# Reshaping a Nanobody Against Acylphosphatase, Swap by Swap

The target is acylphosphatase from a hexapod, the group that includes the insects: MSSSSSSEEGLVRVDFKVFGRVQGVFFRKFTQKEGRTLGLRGYCRNTSEGTVAGVLEGPIAKVEQMKGWLQTVGSPQSRIDRAEFSLATPIPDYSFKGLFGIERTL

The starting binder is a nanobody, numbered here straight along its chain: QVQLVESGGGLVQAGDSLRLSCAASGRTSSILYMGWFRQAPGKERERVASISVLTGRTDYADSVKGRFTISRDNAKRTLYLQMNTLKPEDTAVYYCAAFVAYSGLYWGQGTQVTVSS

Computed backbone of the complex, before any changes:
Amino acid sequence: MSSSSSSEEGLVRVDFKVFGRVQGVFFRKFTQKEGRTLGLRGYCRNTSEGTVAGVLEGPIAKVEQMKGWLQTVGSPQSRIDRAEFSLATPIPDYSFKGLFGIERTL
Amino acid sequence: QVQLVESGGGLVQAGDSLRLSCAASGRTSSILYMGWFRQAPGKERERVASISVLTGRTDYADSVKGRFTISRDNAKRTLYLQMNTLKPEDTAVYYCAAFVAYSGLYWGQGTQVTVSS
């Protein structure tokens, strides 16, 4: 009896930006927690425009779950007005070596 | 495409309860999250409650925690919001939302909830 490996899902990258009351409400901390729970790599940061932006890398199904979280859940005190996402781009390997993180405001 | 239709809104007194329903139809098999949002006059739309279809995990805005309960019927793609101990500040149009994998976020038309003191 031949054995088969389980199906493998390739990695994708998606850039994102979230609009609303998303700064000063622990949004980045909750985003980091959820990203790590989903096994994603990448980061999020506050922007000078009052948004939160970042990168998601991982299996496309997990990236889709995170996109849903960013649009429907967020942090308890946030108000999410909308989110923008790049098209998912296949990548051969992660660009980030560590767990999903928070980067400095630029 | 997914279509969402809310019902159950109305005019009630402070302290009353209401139950909102949201019927989902169309290509519903890829819905990953559902939620209730609300928008009061002159304010931005805000998340009230959400539920993960995959895990059943629920999340609530602090302003409604302990008073509102989101739930979903397993066999039907119907989302509910049980709203207890209603307050005048809960007055808003309530919208059902669904996030569909690879397709995005879909909204219903809204149902008005008005809570008089």
């Amino acid at each position: 009896m031949s054995s088969s490996s389980s199906s493998e899902e390739g990695l994708v990258r998606v850039d994102f930006k979230v609009f609303g009351r998303v700064q000063g409400v622990f949004f980045r901390k909750f985003t980091q927690k959820e990203g790590r729970t989903l096994g994603l790599r990448g980061y999020c940061r506050n922007t000078s425009e009052g948004t939160v932006a970042g990168v998601l890398e991982g299996p496309i199904a997990k990236v889709e779950q995170m996109k849903g979280w960013l649009q429907t859940v967020g942090s308890p005190q946030s108000r999410i007005d909308r989110a923008e996402f790049s098209l998912a781009t296949p990548i051969p390997d992660y660009s980030f070596k560590g767990l999903f993180g928070i980067e400095r405001t630029l | 495409q997914v279509q969402l239709v809310e019902s159950g809104g109305g005019l009630v007194q402070a302290g009353d309860s209401l139950r909102l329903s949201c019927a989902a139809s169309g290509r519903t098999s890829s819905i990953l999250y559902m939620g209730w949002f609300r928008q009061a006059p002159g304010k931005e739309r805000e998340r009230v409650a959400s539920i993960s279809v995959l895990t059943g995990r629920t999340d609530y805005a602090d302003s409604v925690k302990g008073r509102f309960t989101i739930s979903r019927d397993n066999a039907k793609r119907t989302l509910y919001l049980q709203m207890n101990t209603l307050k005048p500040e809960d007055t808003a149009v309530y919208y059902c939302a669904a996030f569909v994998a690879y397709s995005g976020l879909y909204w219903g038309q809204g149902t008005q909830v008005t809570v008089s003191s």

Every structure and every verdict below was computed, not measured at the bench.

## Step 1: Y33D and L54Y

The parent, meaning the best design so far, was here the starting nanobody. Two swaps were made together. Tyr33, in the binder's first CDR loop, hydrogen-bonded through its side chain to the backbone of the target's Gln65 and lay against Gln65, Gly68, Trp69 and Val73. Leu54, in the second loop, also rested on Gln65. Asp replaced the first and Tyr the second.

As a variant of the parent, the double swap was predicted to be a far weaker binder, so the parent stayed. The model could not place the variant reliably, which leaves its new contacts unknown. Asp is small, charged and has no ring, so it probably could not cover what Tyr33 had covered, though the share owed to L54Y is unclear.

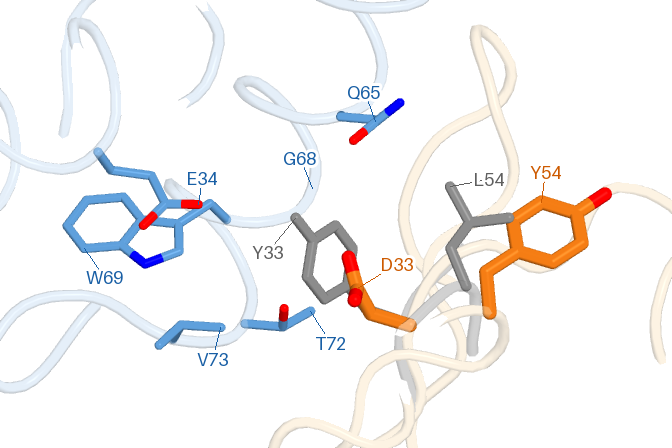
Y33D and L54Y laid onto the parent's pose, with the old side chains in gray, the new ones in orange and target residues including Gln65, Gly68, Trp69 and Val73 in blue. Each close-up shows one of several predicted models, with close polar atoms joined by dashes; the description keeps to bonds found in a majority of the models.

## Step 2: A101N and Y102H

Both swaps fell in the third CDR loop. Ala101 only grazed the target's Glu64. Its neighbor Tyr102 packed against Ile60 and Glu64, and its backbone hydrogen-bonded to Glu64. Asn went in at 101 and His at 102.

The modelled interaction between the target and the A101N, Y102H variant suffered badly, and the parent was kept. No trustworthy placement emerged, so the new contacts cannot be read. His is smaller and more polar than Tyr and may have suited Ile60 less well, but the two swaps cannot be separated here.

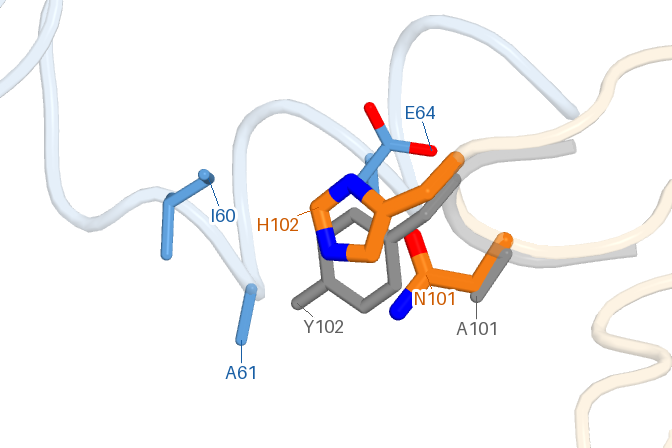
A101N and Y102H laid onto the parent's pose, beside the target's Ile60, Ala61 and Glu64.

## Step 3: F99T

Phe99, also in the third loop, spread over the target's Lys67, Gly68 and Gln71. This single swap put Thr in its place.

The predicted annotation for F99T was affinity-reducing, by a wide margin, and the parent did not change. The model gave no dependable pose for the variant. Thr is much smaller than Phe and has no aromatic ring, so it likely left much of that helical surface uncovered.

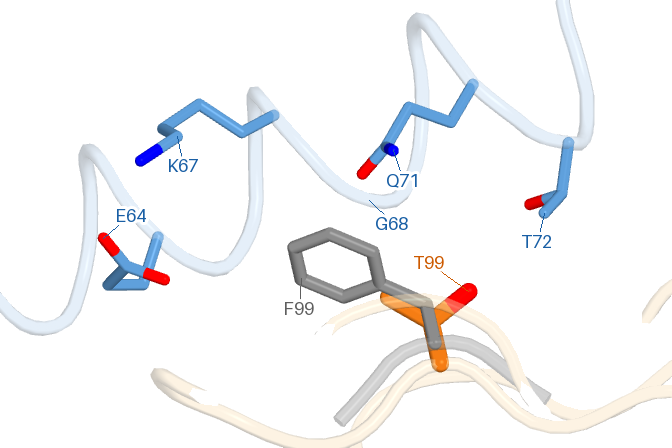
F99T beside the target's Lys67, Gly68 and Gln71, with Glu64 and Thr72 nearby.

## Step 4: L32N and Y102H

Leu32, in the first loop, packed against the target's Glu64 and Gln65. Tyr102 again stood on Ile60 and Glu64. Asn replaced the Leu and His replaced the Tyr.

As a variant of the parent, this pair was predicted to be a weaker binder, and it was not carried forward. This time the contacts could be read. His102 kept its neighbor's place on Ile60 and Glu64, along with the backbone hydrogen bond, whereas Asn32 merely skimmed Glu64, Gln65 and Gly68. Elsewhere, Tyr33 lost its hydrogen bond to Gln65, Phe37 left Thr72 and Leu54 left Gln65, while Ser50 gained a hydrogen bond to the backbone of Thr72. Polar Asn probably made a poorer packing partner than Leu, though His102 may also have contributed.

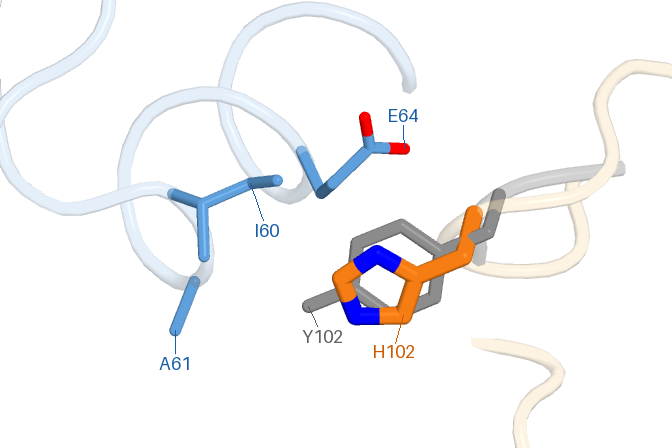
Y102H, one of this step's two swaps, beside the target's Ile60, Ala61 and Glu64.

## Step 5: R57T and Y102G

Arg57, in the second loop, formed a salt bridge with the target's Glu34. Tyr102 held its usual place on Ile60 and Glu64. The swaps were Thr for Arg and Gly for Tyr.

The interaction between the target and the R57T, Y102G variant was predicted to suffer severely, so the parent remained. Its pose was too uncertain to interpret. Thr carries no charge to pair with Glu34, and Gly has no side chain to cover Ile60; either loss could have mattered, and this pairing does not say which.

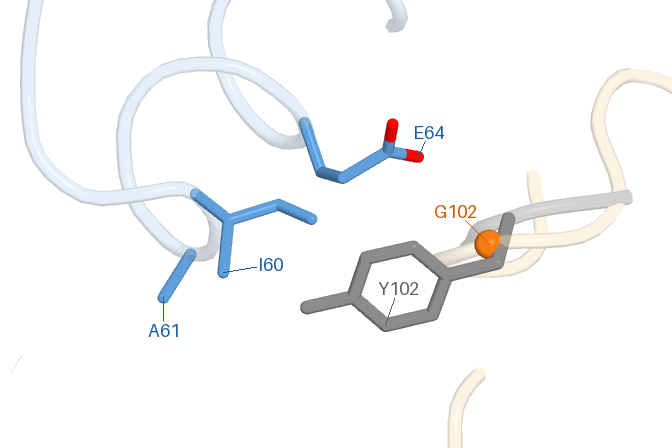
Y102G, one of this step's two swaps, beside the target's Ile60, Ala61 and Glu64.

## Step 6: Y102G

Here Tyr102, with its packing on Ile60 and Glu64 and its backbone hydrogen bond to Glu64, was the only residue replaced. Gly took its place.

The computed annotation for Y102G was strongly affinity-reducing, and the parent stood. Again the model settled on no clear arrangement. Because the swap was made alone, the predicted loss belongs to it, most likely because the whole aromatic side chain was gone. It also means that step 5 says little about Arg57: removing Tyr102 was enough for a large predicted drop.

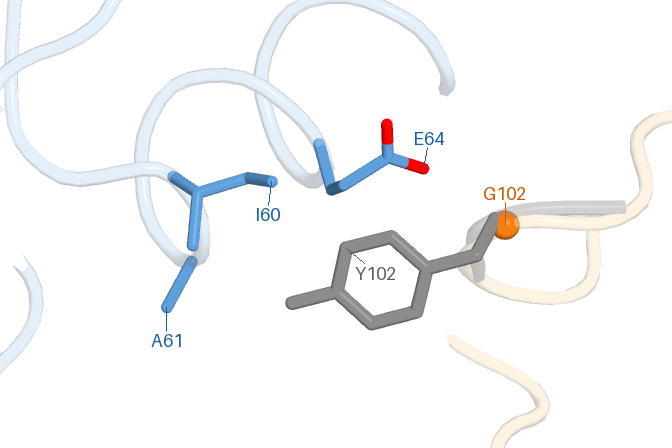
Y102G on its own, beside the target's Ile60, Ala61 and Glu64.

## Step 7: L105Y

Leu105, near the end of the third loop, made only slight contact with the target's Gln71 and Thr72. The swap gave this position a Tyr.

As a variant of the parent, L105Y was predicted to be a much weaker binder and was set aside. With no firm pose, its contacts stayed unknown. Tyr is bulkier and more rigid than Leu, so it may not have fitted the space.

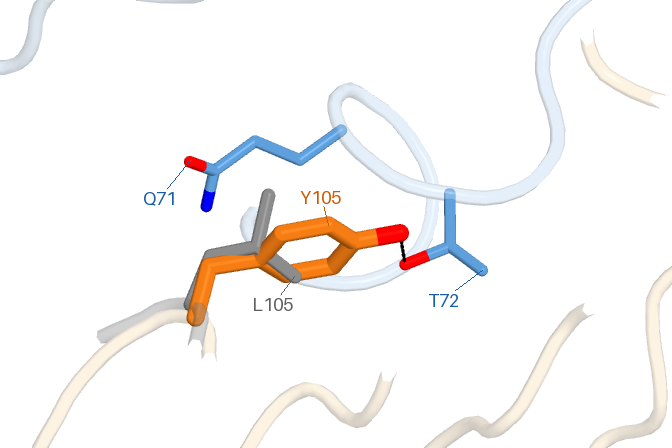
L105Y beside the target's Gln71 and Thr72.

## Step 8: F99Q

Phe99 still covered the target's Lys67, Gly68 and Gln71. Gln, a polar side chain without a ring, was tried in its place.

The modelled interaction between the target and the F99Q variant suffered heavily, leaving the parent in place. The variant could not be positioned with any certainty. Gln is larger than the Thr of step 3 yet met the same fate, which suggests that filling some space was not enough and that the aromatic ring mattered.

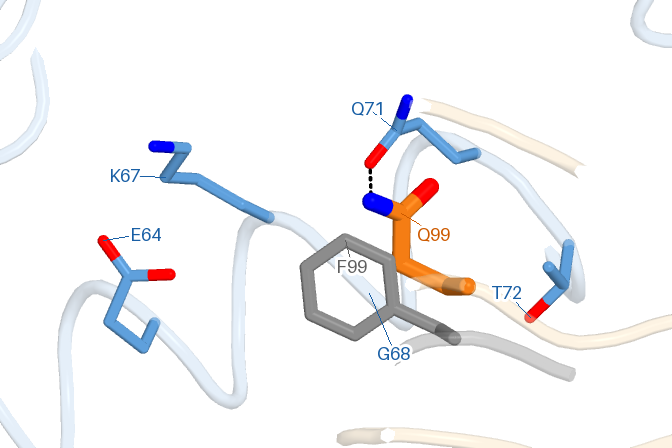
F99Q beside the target's Lys67, Gly68 and Gln71, with Glu64 and Thr72 nearby.

## Step 9: L105K

Leu105, lightly touching the target's Gln71 and Thr72, was swapped for Lys, which is long and positively charged.

The predicted annotation for L105K was affinity-reducing, again by a large margin, and the parent went on unchanged. The model offered no settled pose. A likely reason is that a charged group was a poor substitute for a hydrophobic one at this spot.

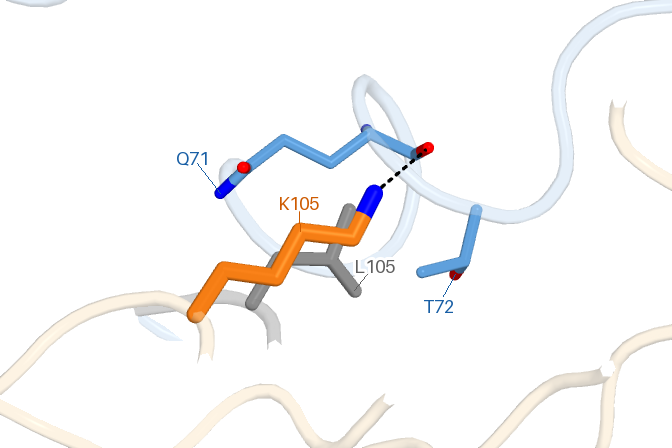
L105K beside the target's Gln71 and Thr72.

## Step 10: Y33V and Y102F

Tyr33 held the backbone of the target's Gln65 and packed on Gln65, Gly68, Trp69 and Val73. Tyr102 lay on Ile60 and Glu64. Val replaced the first; Phe, which is Tyr without the hydroxyl, replaced the second.

As a variant of the parent, the pair was predicted to be a far weaker binder, and neither swap was kept. No reliable contacts could be drawn from the model. Val has neither the ring nor the hydroxyl of Tyr33, so its loss of reach is a plausible cause, but Y102F came along with it and cannot be excluded.

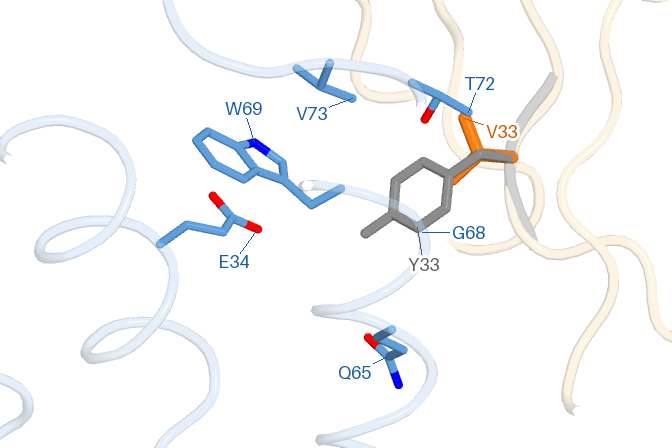
Y33V, one of this step's two swaps, laid onto the parent's pose beside target residues including Gln65, Gly68, Trp69 and Val73.

## Step 11: A101K and Y102F

Ala101 just grazed the target's Glu64, while Tyr102 packed on Ile60 and Glu64. Lys replaced the Ala, and Phe again replaced the Tyr.

The interaction between the target and the A101K, Y102F variant was predicted to benefit, so both swaps were carried into a new parent. Lys101 now packed on Ala61 and Glu64, and Phe102 kept all of Tyr102's listed contacts. Leu32 and Leu54 each let go of Gln65. The positive charge of Lys near the negative Glu64 probably helped, though the pair was judged as one. The result also shows that Y102F could be tolerated, at least beside Lys101.

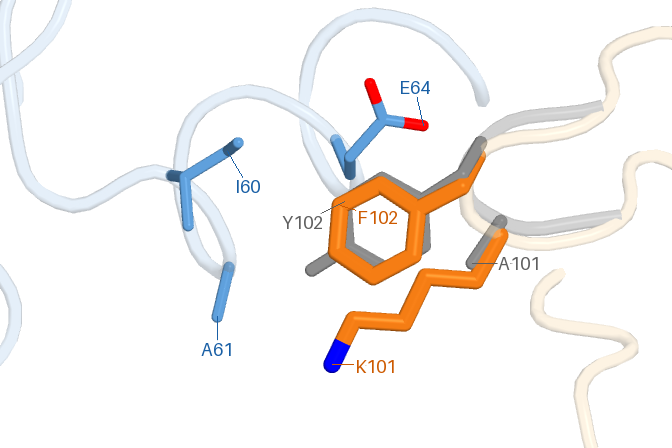
A101K and Y102F beside the target's Ile60, Ala61 and Glu64.

## Step 12: F99G and L105V

Phe99 covered the target's Lys67, Gly68 and Gln71, and Leu105 brushed Gln71 and Thr72. Gly replaced the Phe and Val the Leu.

The computed annotation for this pair was affinity-reducing, and strongly so; the parent from step 11 was retained. The variant had no well-defined pose. Gly removes the side chain at 99 entirely, which agrees with the losses predicted for Thr and Gln there. The effect of the milder L105V is hidden.

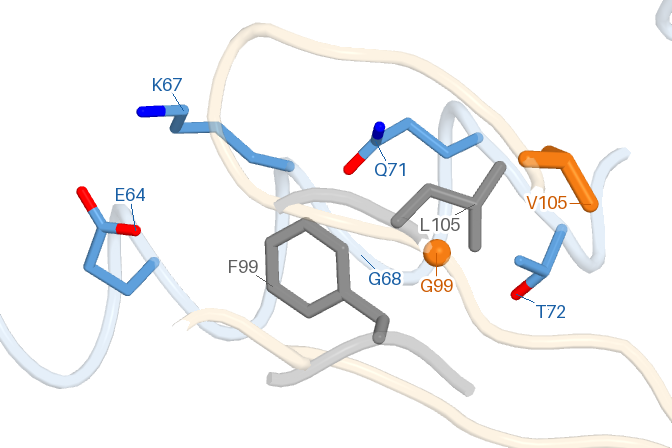
F99G and L105V beside the target's Lys67, Gly68, Gln71 and Thr72, with Glu64 nearby.

## Step 13: D59F

Asp59, in the second loop, sat against the target's Val73. This one swap exchanged its small, charged side chain for the large aromatic one of Phe.

As a variant of the parent, D59F was predicted to be a stronger binder and became the new parent. Phe59 touched the same residue, Val73. The likely gain was in the quality of the contact: a hydrophobic ring suits a hydrophobic Val better than a charged group does.

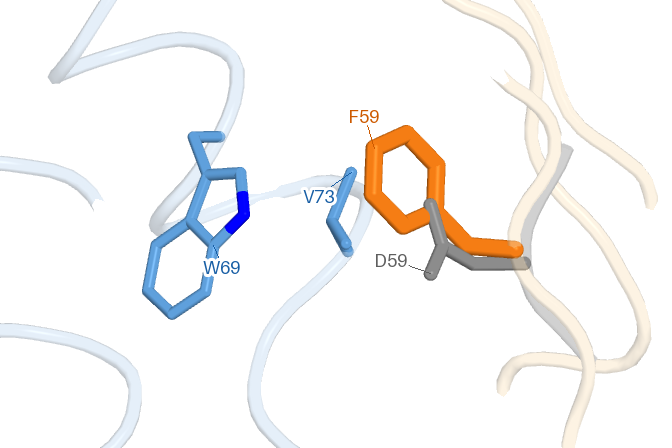
D59F beside the target's Trp69 and Val73.

## Step 14: F99Y and L105M

Phe99 packed on the target's Lys67, Gly68 and Gln71, and Leu105 lightly met Gln71 and Thr72. Tyr replaced the Phe, adding a hydroxyl, and Met replaced the Leu.

The modelled interaction between the target and the F99Y, L105M variant benefited, and both swaps were carried forward. Tyr99 kept its predecessor's packing and added a hydrogen bond to Glu64, while Met105 packed more fully on Gln71 and Thr72. Tyr33 lost its hydrogen bond to the backbone of Gln65. The new polar contact and the fuller hydrophobic one may both have helped, in proportions that cannot be told.

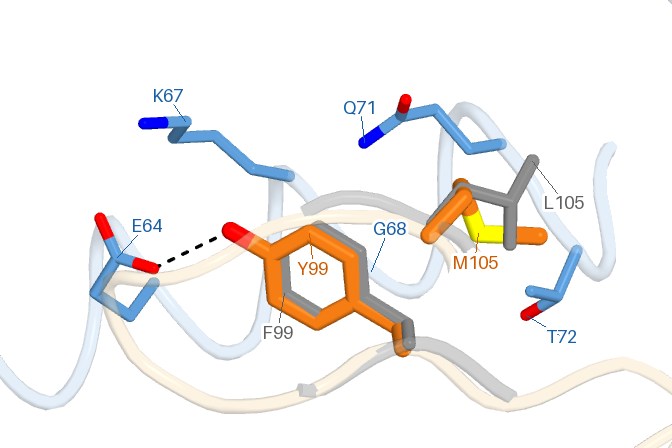
F99Y and L105M beside the target's Glu64, Lys67, Gly68, Gln71 and Thr72.

## Step 15: K101R

Lys101, brought in at step 11, packed on the target's Glu64. It was swapped for Arg, which is also positively charged but has a larger end group.

The predicted annotation for K101R was affinity-reducing, by a wide margin, and the parent kept its Lys. The model found no convincing pose. Since the charge was unchanged, charge alone cannot account for this, and the available contacts do not explain it.

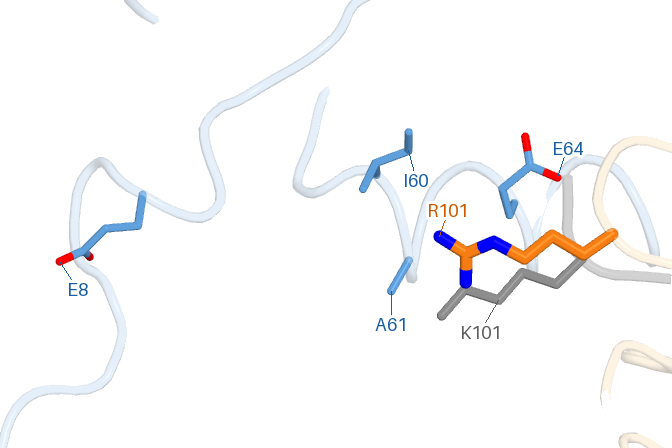
K101R beside the target's Glu64, with Glu8, Ile60 and Ala61 nearby.

## Step 16: Y99F and K101P

Tyr99 hydrogen-bonded to the target's Glu64 and packed on Lys67, Gly68 and Gln71. Lys101 also packed on Glu64. Phe replaced the Tyr and Pro the Lys.

As a variant of the parent, this pair was predicted to be a weaker binder, and the parent was left intact. Phe99 held the same packing but lost the hydrogen bond, Pro101 still met Glu64 without a charge, and Leu32 shifted from Glu64 to Gln65. Losing two polar or charged partners for Glu64 is a reasonable explanation, though not one that can be split between the swaps.

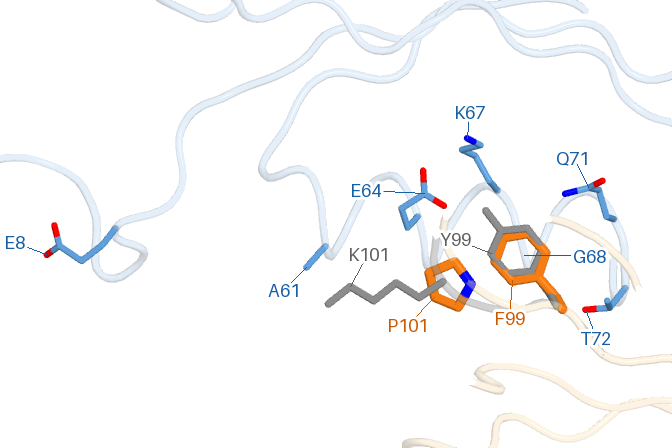
Y99F and K101P beside target residues including Glu64, Lys67, Gly68 and Gln71.

## The resulting design

The best design overall was the parent from step 14. It carried D59F, F99Y, A101K, Y102F and L105M, and was predicted to bind far better than the starting nanobody: QVQLVESGGGLVQAGDSLRLSCAASGRTSSILYMGWFRQAPGKERERVASISVLTGRTFYADSVKGRFTISRDNAKRTLYLQMNTLKPEDTAVYYCAAYVKFSGMYWGQGTQVTVSS

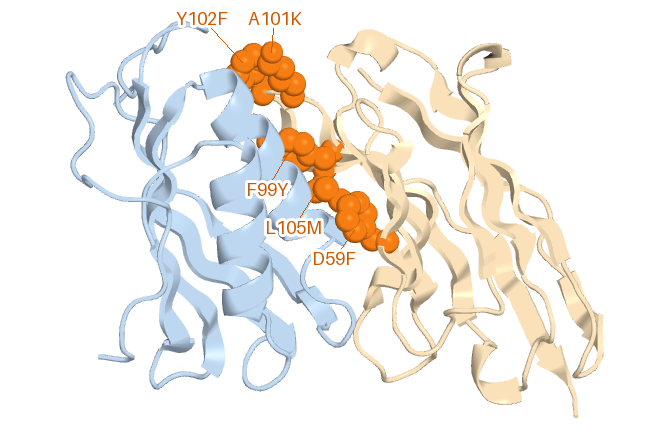
The whole final complex, with the target in pale blue, the binder in pale orange and the side chains that differ from the start as orange spheres.

## What this target wants from a binder

The predictions favor a third loop that lies along the target's helix from Ile60 to Thr72. Position 99 wants an aromatic ring: Thr and Gln each brought a large predicted loss alone, and Gly did so alongside L105V. Tyr looks preferable to Phe because it can also reach Glu64, but both comparisons included a second swap. Position 102 needs a substantial side chain over Ile60, and Phe served in the best design; Gly is the clear one to avoid.

Position 101 favors Lys near Glu64. Arg did not substitute for it in the predictions, so a positive charge is not a sufficient rule. Position 105 favors a flexible hydrophobic side chain such as Met, with Tyr and Lys both best avoided. At position 59, a hydrophobic ring against Val73 is favored over a charge.

In the first loop, Tyr33 is worth keeping for its broad contact around Gln65, Gly68, Trp69 and Val73, though its replacements were only tried in pairs. The same caution applies to Leu32. Arg57 pairs sensibly with Glu34, but no step tested it alone.